# A helical minibinder for an ArsR family regulator

The starting design is a 71-residue minibinder that meets its target with helices 1 and 3. The target is a DNA-binding transcriptional regulator of the ArsR family, from the Rhizobium/Agrobacterium group.

Target sequence: MNMLVRDMVPQQSTPMDEVDLEQIAMLFSTLANSARLAIFCRIIEREWSVNDLADEVGLRQSALSQHLRKLRDAKVVKTRRERQIVYYRCADATVLRLLSQVGLIGSEQLITELPSI

Starting design: SIRLELIVDMLKFFAENLEEFARAGKSEGSRRAFYKRLEREVSERWKNASSEDSTLYYRLFRRLFKLLFKN

Co-folded model of the target and the binder:
């Protein structure tokens, strides 16, 4: 038995089915953008109004709106309205794990400051 | 920052290859070939990177691979 080959390939992990892989690929594609990562690092921790989020990440509101539309379409964010203000938040568990794994949040951070544009 | 760009590049790379892998079907041999292909492509993308950046790239690769296969 060749233990080295089996150590390189995670044969003991629970394999994902084809549907899960396609969903994960879509999520990676959705998050594979500097602006969207910066947005996610903020809205994963609390909700943000659109105006405050744009200022925080350094985007014009029109650019932020285009990114937020992509996040809504991917169904990874939630909105809440209060009077004329829309707030965005993310509580998706897979997004949380992905951000942690790439070192943007959590105990194994690879950067010391939240990203900005 | 350069580190954020590394993360974005790795996520793009995984997204593209996962879509192809999902369509090609899954077997023990194809999983191993997929992993080796990803590793080669990552090395090529950052072959002129510093030793520190190359190490970060490899760590990101392994962490994302673990996410896909270990949950």
């Amino acid at each position: 038995m060749n233990m080295l080959v089996r150590d390189m390939v995670p044969q003991q992990s629970t394999p994902m089915d084809e549907v899960d892989l396609e969903q994960i690929a879509m999520l990676f594609s959705t998050l594979a953008n500097s602006a969207r990562l910066a947005i996610f690092c903020r809205i994963i921790e609390r909700e943000w109004s659109v105006n405050d989020l744009a200022d925080e990440v350094g985007l014009r509101q029109s650019a932020l709106s285009q990114h937020l539309r992509k996040l809504r379409d991917a169904k990874v964010v939630k909105t809440r309205r209060e009077r004329q203000i829309v707030y965005y938040r993310c509580a998706d568990a897979t997004v949380l794990r992905l951000l942690s794994q790439v070192g943007l949040i959590g105990s194994e951070q690879l950067i010391t400051e939240l990203p900005s544009i | 920052s350069i580190r954020l760009e590394l993360i974005v590049d790795m996520l793009k790379f995984f997204a593209e290859n996962l879509e192809e892998f999902a369509r090609a079907g899954k077997s023990e041999g194809s999983r191993r070939a997929f992993y080796k292909r990803l590793e080669r492509e990552v090395s090529e993308r950052w072959k002129n990177a510093s030793s520190e950046d190359s190490t970060l790239y490899y760590r990101l690769f392994r962490r994302l691979f673990k996410l896909l296969f270990k949950n």

Binder helix 1 lays L4, I7, V8, L11, F14, A15, L18 and A22 along a largely nonpolar strip running from target L37 past F28 to L21. Helix 3 covers target L98, Q101 and V102 with L60, R63, L64 and L67. All structures and binding outcomes here are computed predictions, not measurements.

## Helix 1 and the end of helix 3

The first variant, I7M+K36L, is estimated to diminish binding. Binder I7 rests against target L37 and L104, whereas the longer, more flexible methionine keeps L37 but trades L104 for I111 as the binder moves. Position 36, in helix 2, has no lasting contact with the target in either form. The two effects cannot be separated, and the starting design stays.

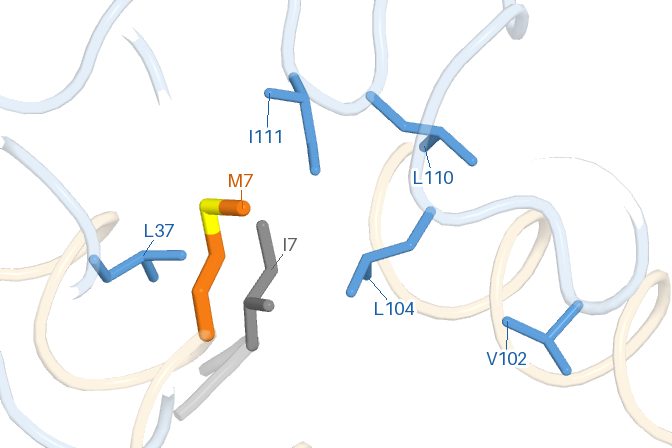
I7M near target L37, L104 and I111, with the old side chain gray, the new one orange and target residues blue. The close-ups each come from a single predicted structure, whose polar contacts are dashed; a bond that most other predictions lack is treated as absent in the text.

Changing the binder by R63N has no net predicted effect. In helix 3, R63 lies against target Q101 and forms a salt bridge with E108. Asparagine instead hydrogen-bonds to the Q101 backbone, while binder R59 takes over the salt bridge, which may explain the even result. The replacement is set aside.

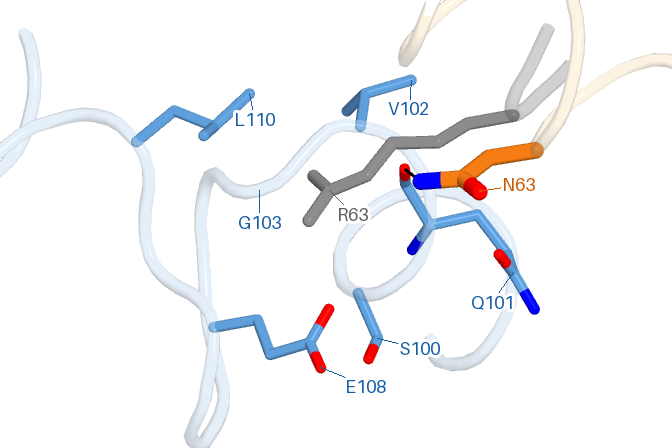
R63N with target Q101 and E108.

With N71D, predicted binding stays put. Neither the amide nor the acid at the binder's last position engages the target, so the added charge has no obvious partner. It is not kept.

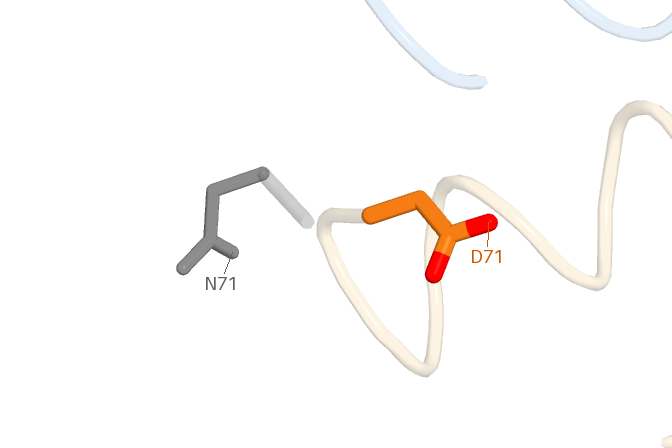
N71D, with the old binder overlaid on the new pose and no target residue close enough to draw.

For L11F+R63N, the model suggests little change in affinity. Binder L11, in the middle of helix 1, touches target F28, L31 and A32, and the larger phenylalanine also reaches L37 and V102. However, N63 only grazes target Q101, the salt bridge from position 63 is gone, and binder L67 leaves target L98. Gains and losses may cancel, and the starting design remains.

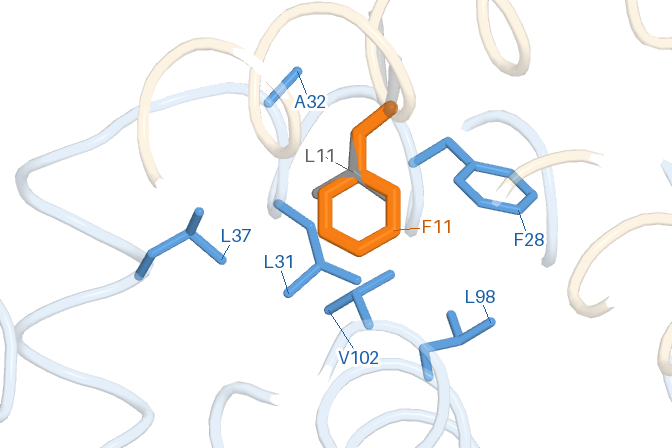
L11F among target F28, L31, A32, L37 and V102.

The model estimates that L60E+F69L greatly diminishes binding. Binder L60 covers target V102, but glutamate only skims V102 and G103, and binder L67 again loses target L98. Position 69 makes no regular contact before or after. A charge facing nonpolar surface is the likelier cause, though it is not tested alone. Both replacements are dropped.

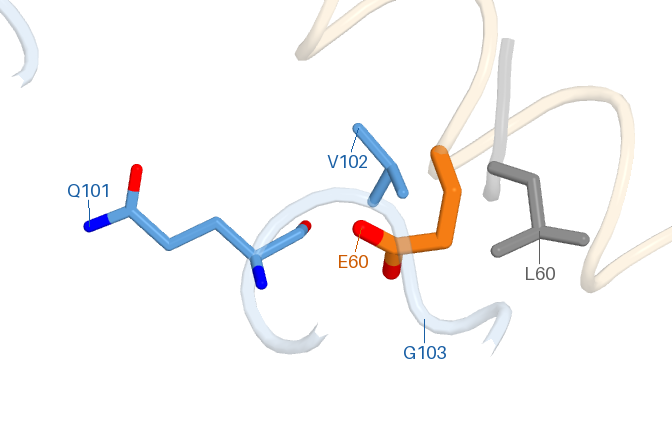
L60E near target V102 and G103, with the old binder overlaid on the new pose.

## The nonpolar face of helix 1

When the binder is changed by R3Y+L18S, severe impairment is predicted. Binder R3 only brushes target L110, while L18 nestles against target L21, I24 and A25. A small, polar serine would cover that patch poorly, but the model cannot place this variant reliably, so neither replacement can be singled out. The pair is discarded.

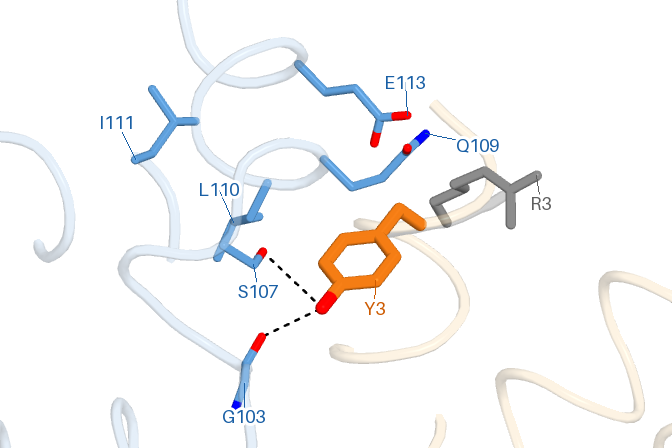
R3Y near target L110 and I111.

With L11F alone, predicted binding goes up. The ring keeps leucine's contacts with target F28, L31 and A32 and adds L37 and V102, apparently filling the nonpolar pocket more completely. The binder resettles, and its L67 loses target L98. The earlier pairing with R63N showed no such gain, a reminder that effects need not add. This variant becomes the best design so far.

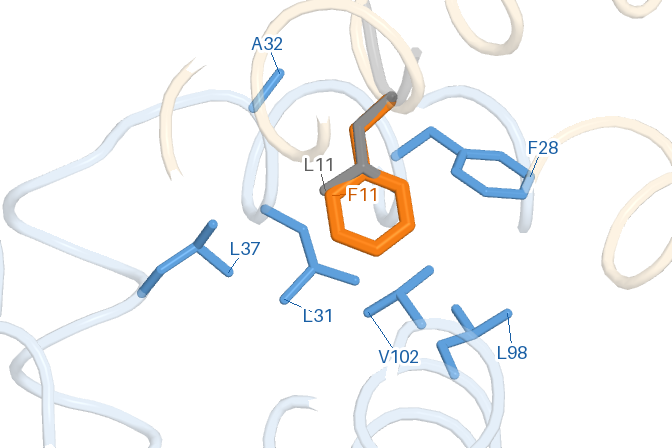
L11F with target F28, L31, A32, L37 and V102.

A15G+K70G is expected to leave affinity about where it is. Binder A15 sits against target F28 and S29, and glycine keeps only a faint touch on F28. Near the binder's tail, position 70 loses a marginal contact with target Q12. Binder L64 moves from target V102 to F28 and L98, perhaps compensating. Neither glycine is kept.

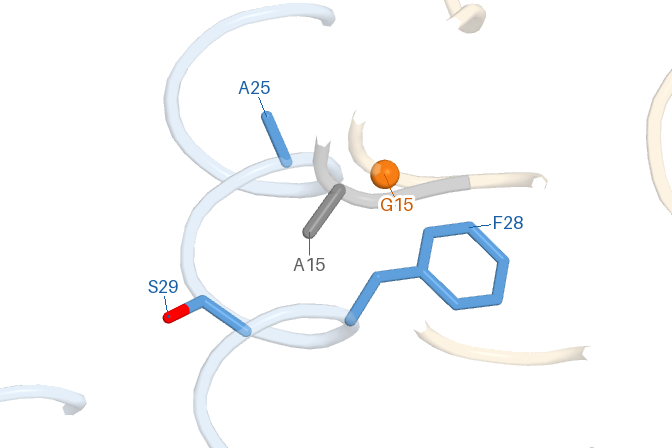
A15G beside target F28 and S29.

The model estimates that I7T+W46A boosts binding. Binder I7 now touches target V102 and L104, and the smaller threonine retains V102. Position 46, in helix 2, stays clear of the interface. As the binder readjusts, its F11 exchanges target L37 for L98, its F21 meets target L21, and its L56 meets target V102. Better seating may account for the gain, but either replacement could be responsible. Both are carried forward.

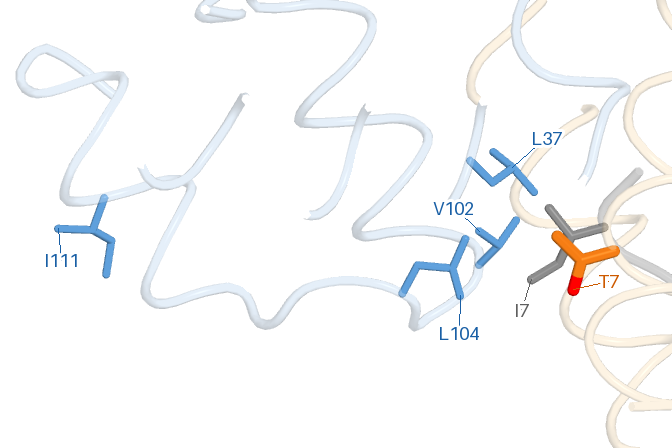
I7T near target L37, V102 and L104.

Changing the binder by V8A+R63N brings a predicted enhancement. Alanine at position 8 preserves valine's contacts with target A32, N33 and S34. In this pose binder R63 lies near target R97, positive beside positive, and asparagine substitutes a hydrogen bond to R97 while still touching L98. Binder L4, F11 and L64 also gain target A38, L37 and F28, respectively.

Relief of repulsion could explain why R63N appears in a gain here after being neutral earlier, but a closer fit from V8A is also plausible. Both join the best design so far.

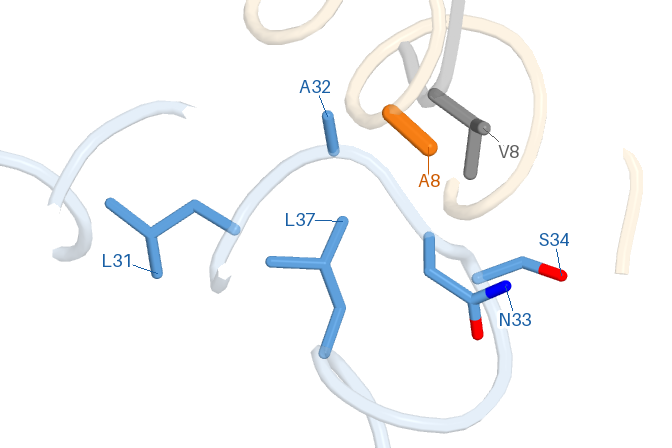
V8A against target A32, N33 and S34.

## The flanks of helix 1

With L4V+A22I, predicted binding goes down sharply. Binder L4 spans target S34, L37, A38 and L104, but the shorter valine reaches only S34 and L37. At the other end, isoleucine adds target E22 to alanine's contact with target L21. The binder shifts, and its T7 and F11 both lose target V102. Lost reach, added bulk or both may be at fault, and the variant is dropped.

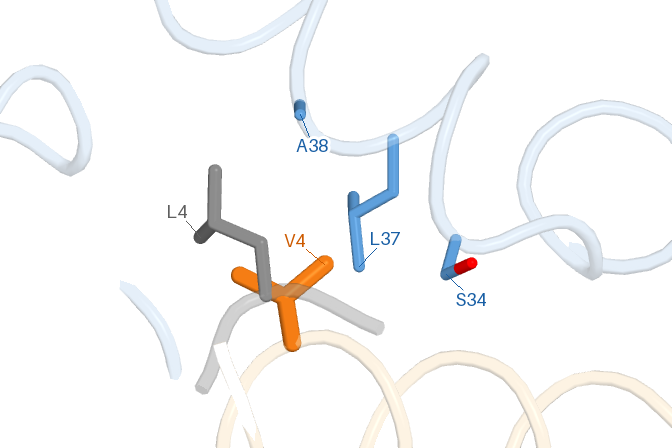
L4V near target S34, L37 and A38, with the old binder overlaid on the new pose.

A22Q alone points to a large loss of affinity in the model. Glutamine still touches target L21, but the binder is displaced: A15 leaves target S29, L56 leaves V102, and R59 loses its hydrogen bond to the Q101 backbone. Together with the isoleucine variant, this suggests that position 22 has little room. Alanine stays.

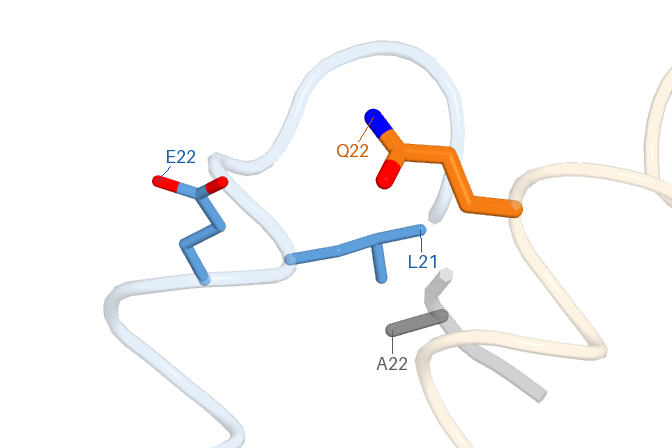
A22Q beside target L21 and E22.

The model estimates that R3E greatly diminishes binding. Neither residue holds a contact with the target, so direct interactions do not explain the result. In the altered pose, binder L4, T7 and F11 lose target L104, V102 and L98, respectively. The charge reversal may act indirectly, and arginine is retained.

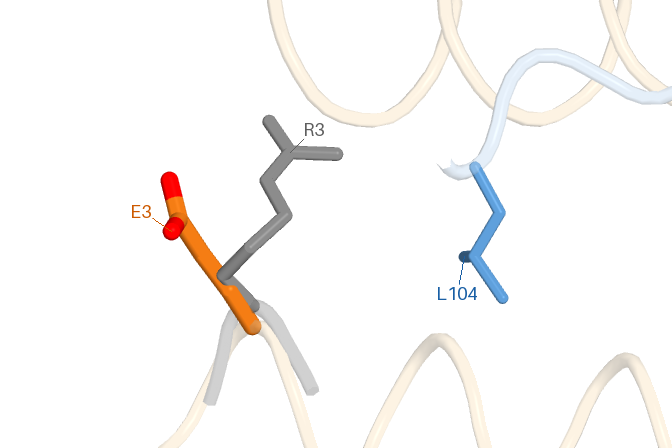
R3E near target L104.

The binder is next changed by R3I+A15V, and strong impairment is predicted. Isoleucine at position 3 gains only a glancing contact with target L104. Valine touches target F28 and S29 as alanine does, but its branched side chain may push the helix away, since binder F11 loses target L37 and L56 loses V102. Losing R3 could equally be the cause. Neither replacement is kept.

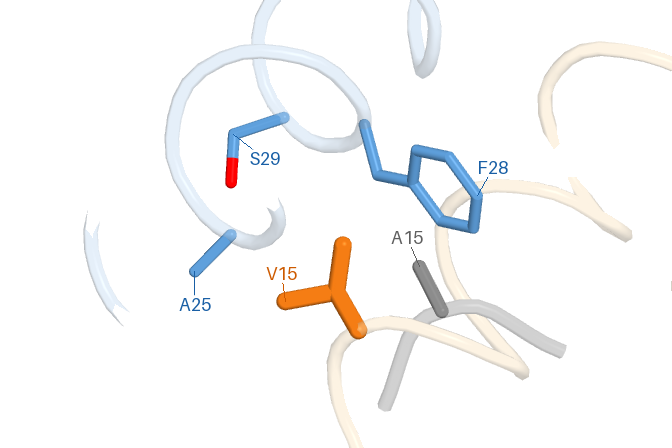
A15V against target F28 and S29, with the old binder overlaid on the new pose.

## The central pocket and the interface edges

With F11W, predicted binding falls steeply. Binder F11 is by now enclosed by target F28, L31, A32, L37, L98, L99 and V102. The tryptophan variant yields no trustworthy arrangement of the complex. Its double ring is probably too large for a pocket that leucine underfills and phenylalanine suits, so F11 stays.

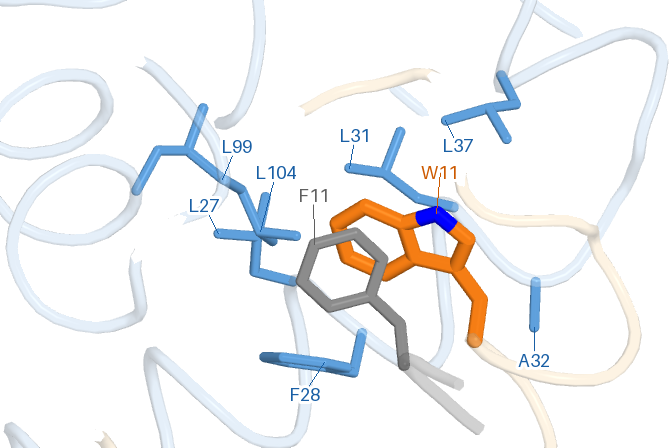
F11W amid target F28, L31, A32, L37 and L99.

For F21V, the model suggests essentially unchanged affinity. Binder F21 leans on target L21, which valine scarcely reaches, so this edge contact seems to contribute little. The best design so far is unchanged.

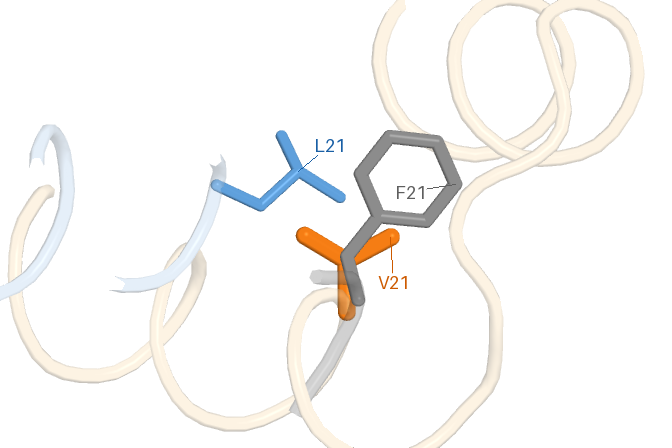
Binder replacement F21V beside target L21.

The model estimates that L4Y+L64E diminishes binding. Tyrosine keeps the contacts of binder L4 and adds target C41. Glutamate keeps binder L64's contact with target F28, touches L98, forms a salt bridge with R97 and hydrogen-bonds to Q101. Yet binder N63 loses its bond to target R97, and A8 and A22 lose target S34 and L21. Burying a charge or accommodating the ring may cost more than the new contacts return. Both replacements are dropped.

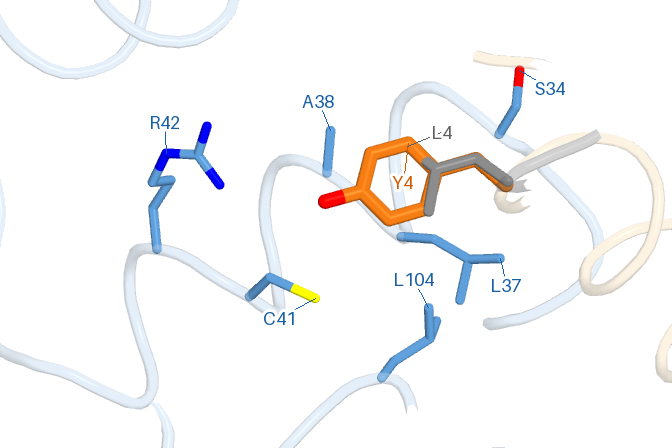
L4Y near target S34, L37, A38, C41 and L104.

## What the target asks of a binder

The best design overall carries I7T+V8A+L11F+W46A+R63N. It is predicted to bind far better than the starting design, with a confidently modelled interface.

Final design: SIRLELTADMFKFFAENLEEFARAGKSEGSRRAFYKRLEREVSERAKNASSEDSTLYYRLFRNLFKLLFKN

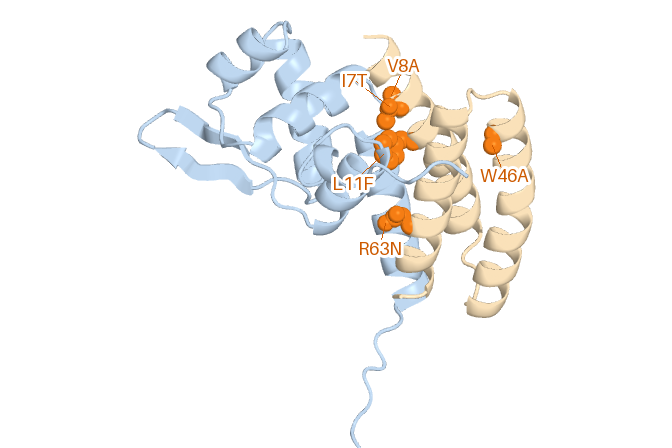
The final complex, with the target pale blue, the binder pale orange and side chains that differ from the start as orange spheres.

The predictions favor a nonpolar helical face anchored by phenylalanine at binder position 11, in the pocket between target F28, L37 and V102. Leucine does less well there, and tryptophan far worse. Around this anchor, the favored design keeps leucine at 4, 18, 60 and 64, and small residues at 7, 8, 15 and 22. Neutral asparagine at 63 suits the neighboring target R97. Apart from positions 11 and 22, these preferences rest mainly on paired replacements.

The predictions argue against bulk at binder position 22, against replacing R3 despite its lack of direct contacts and, more tentatively, against acids at 60 and 64 or serine at 18. Binder positions 21 and 71 tolerate the replacements tried. Throughout, the model appears to favor side chains that let both helices seat together over those that merely add local contacts.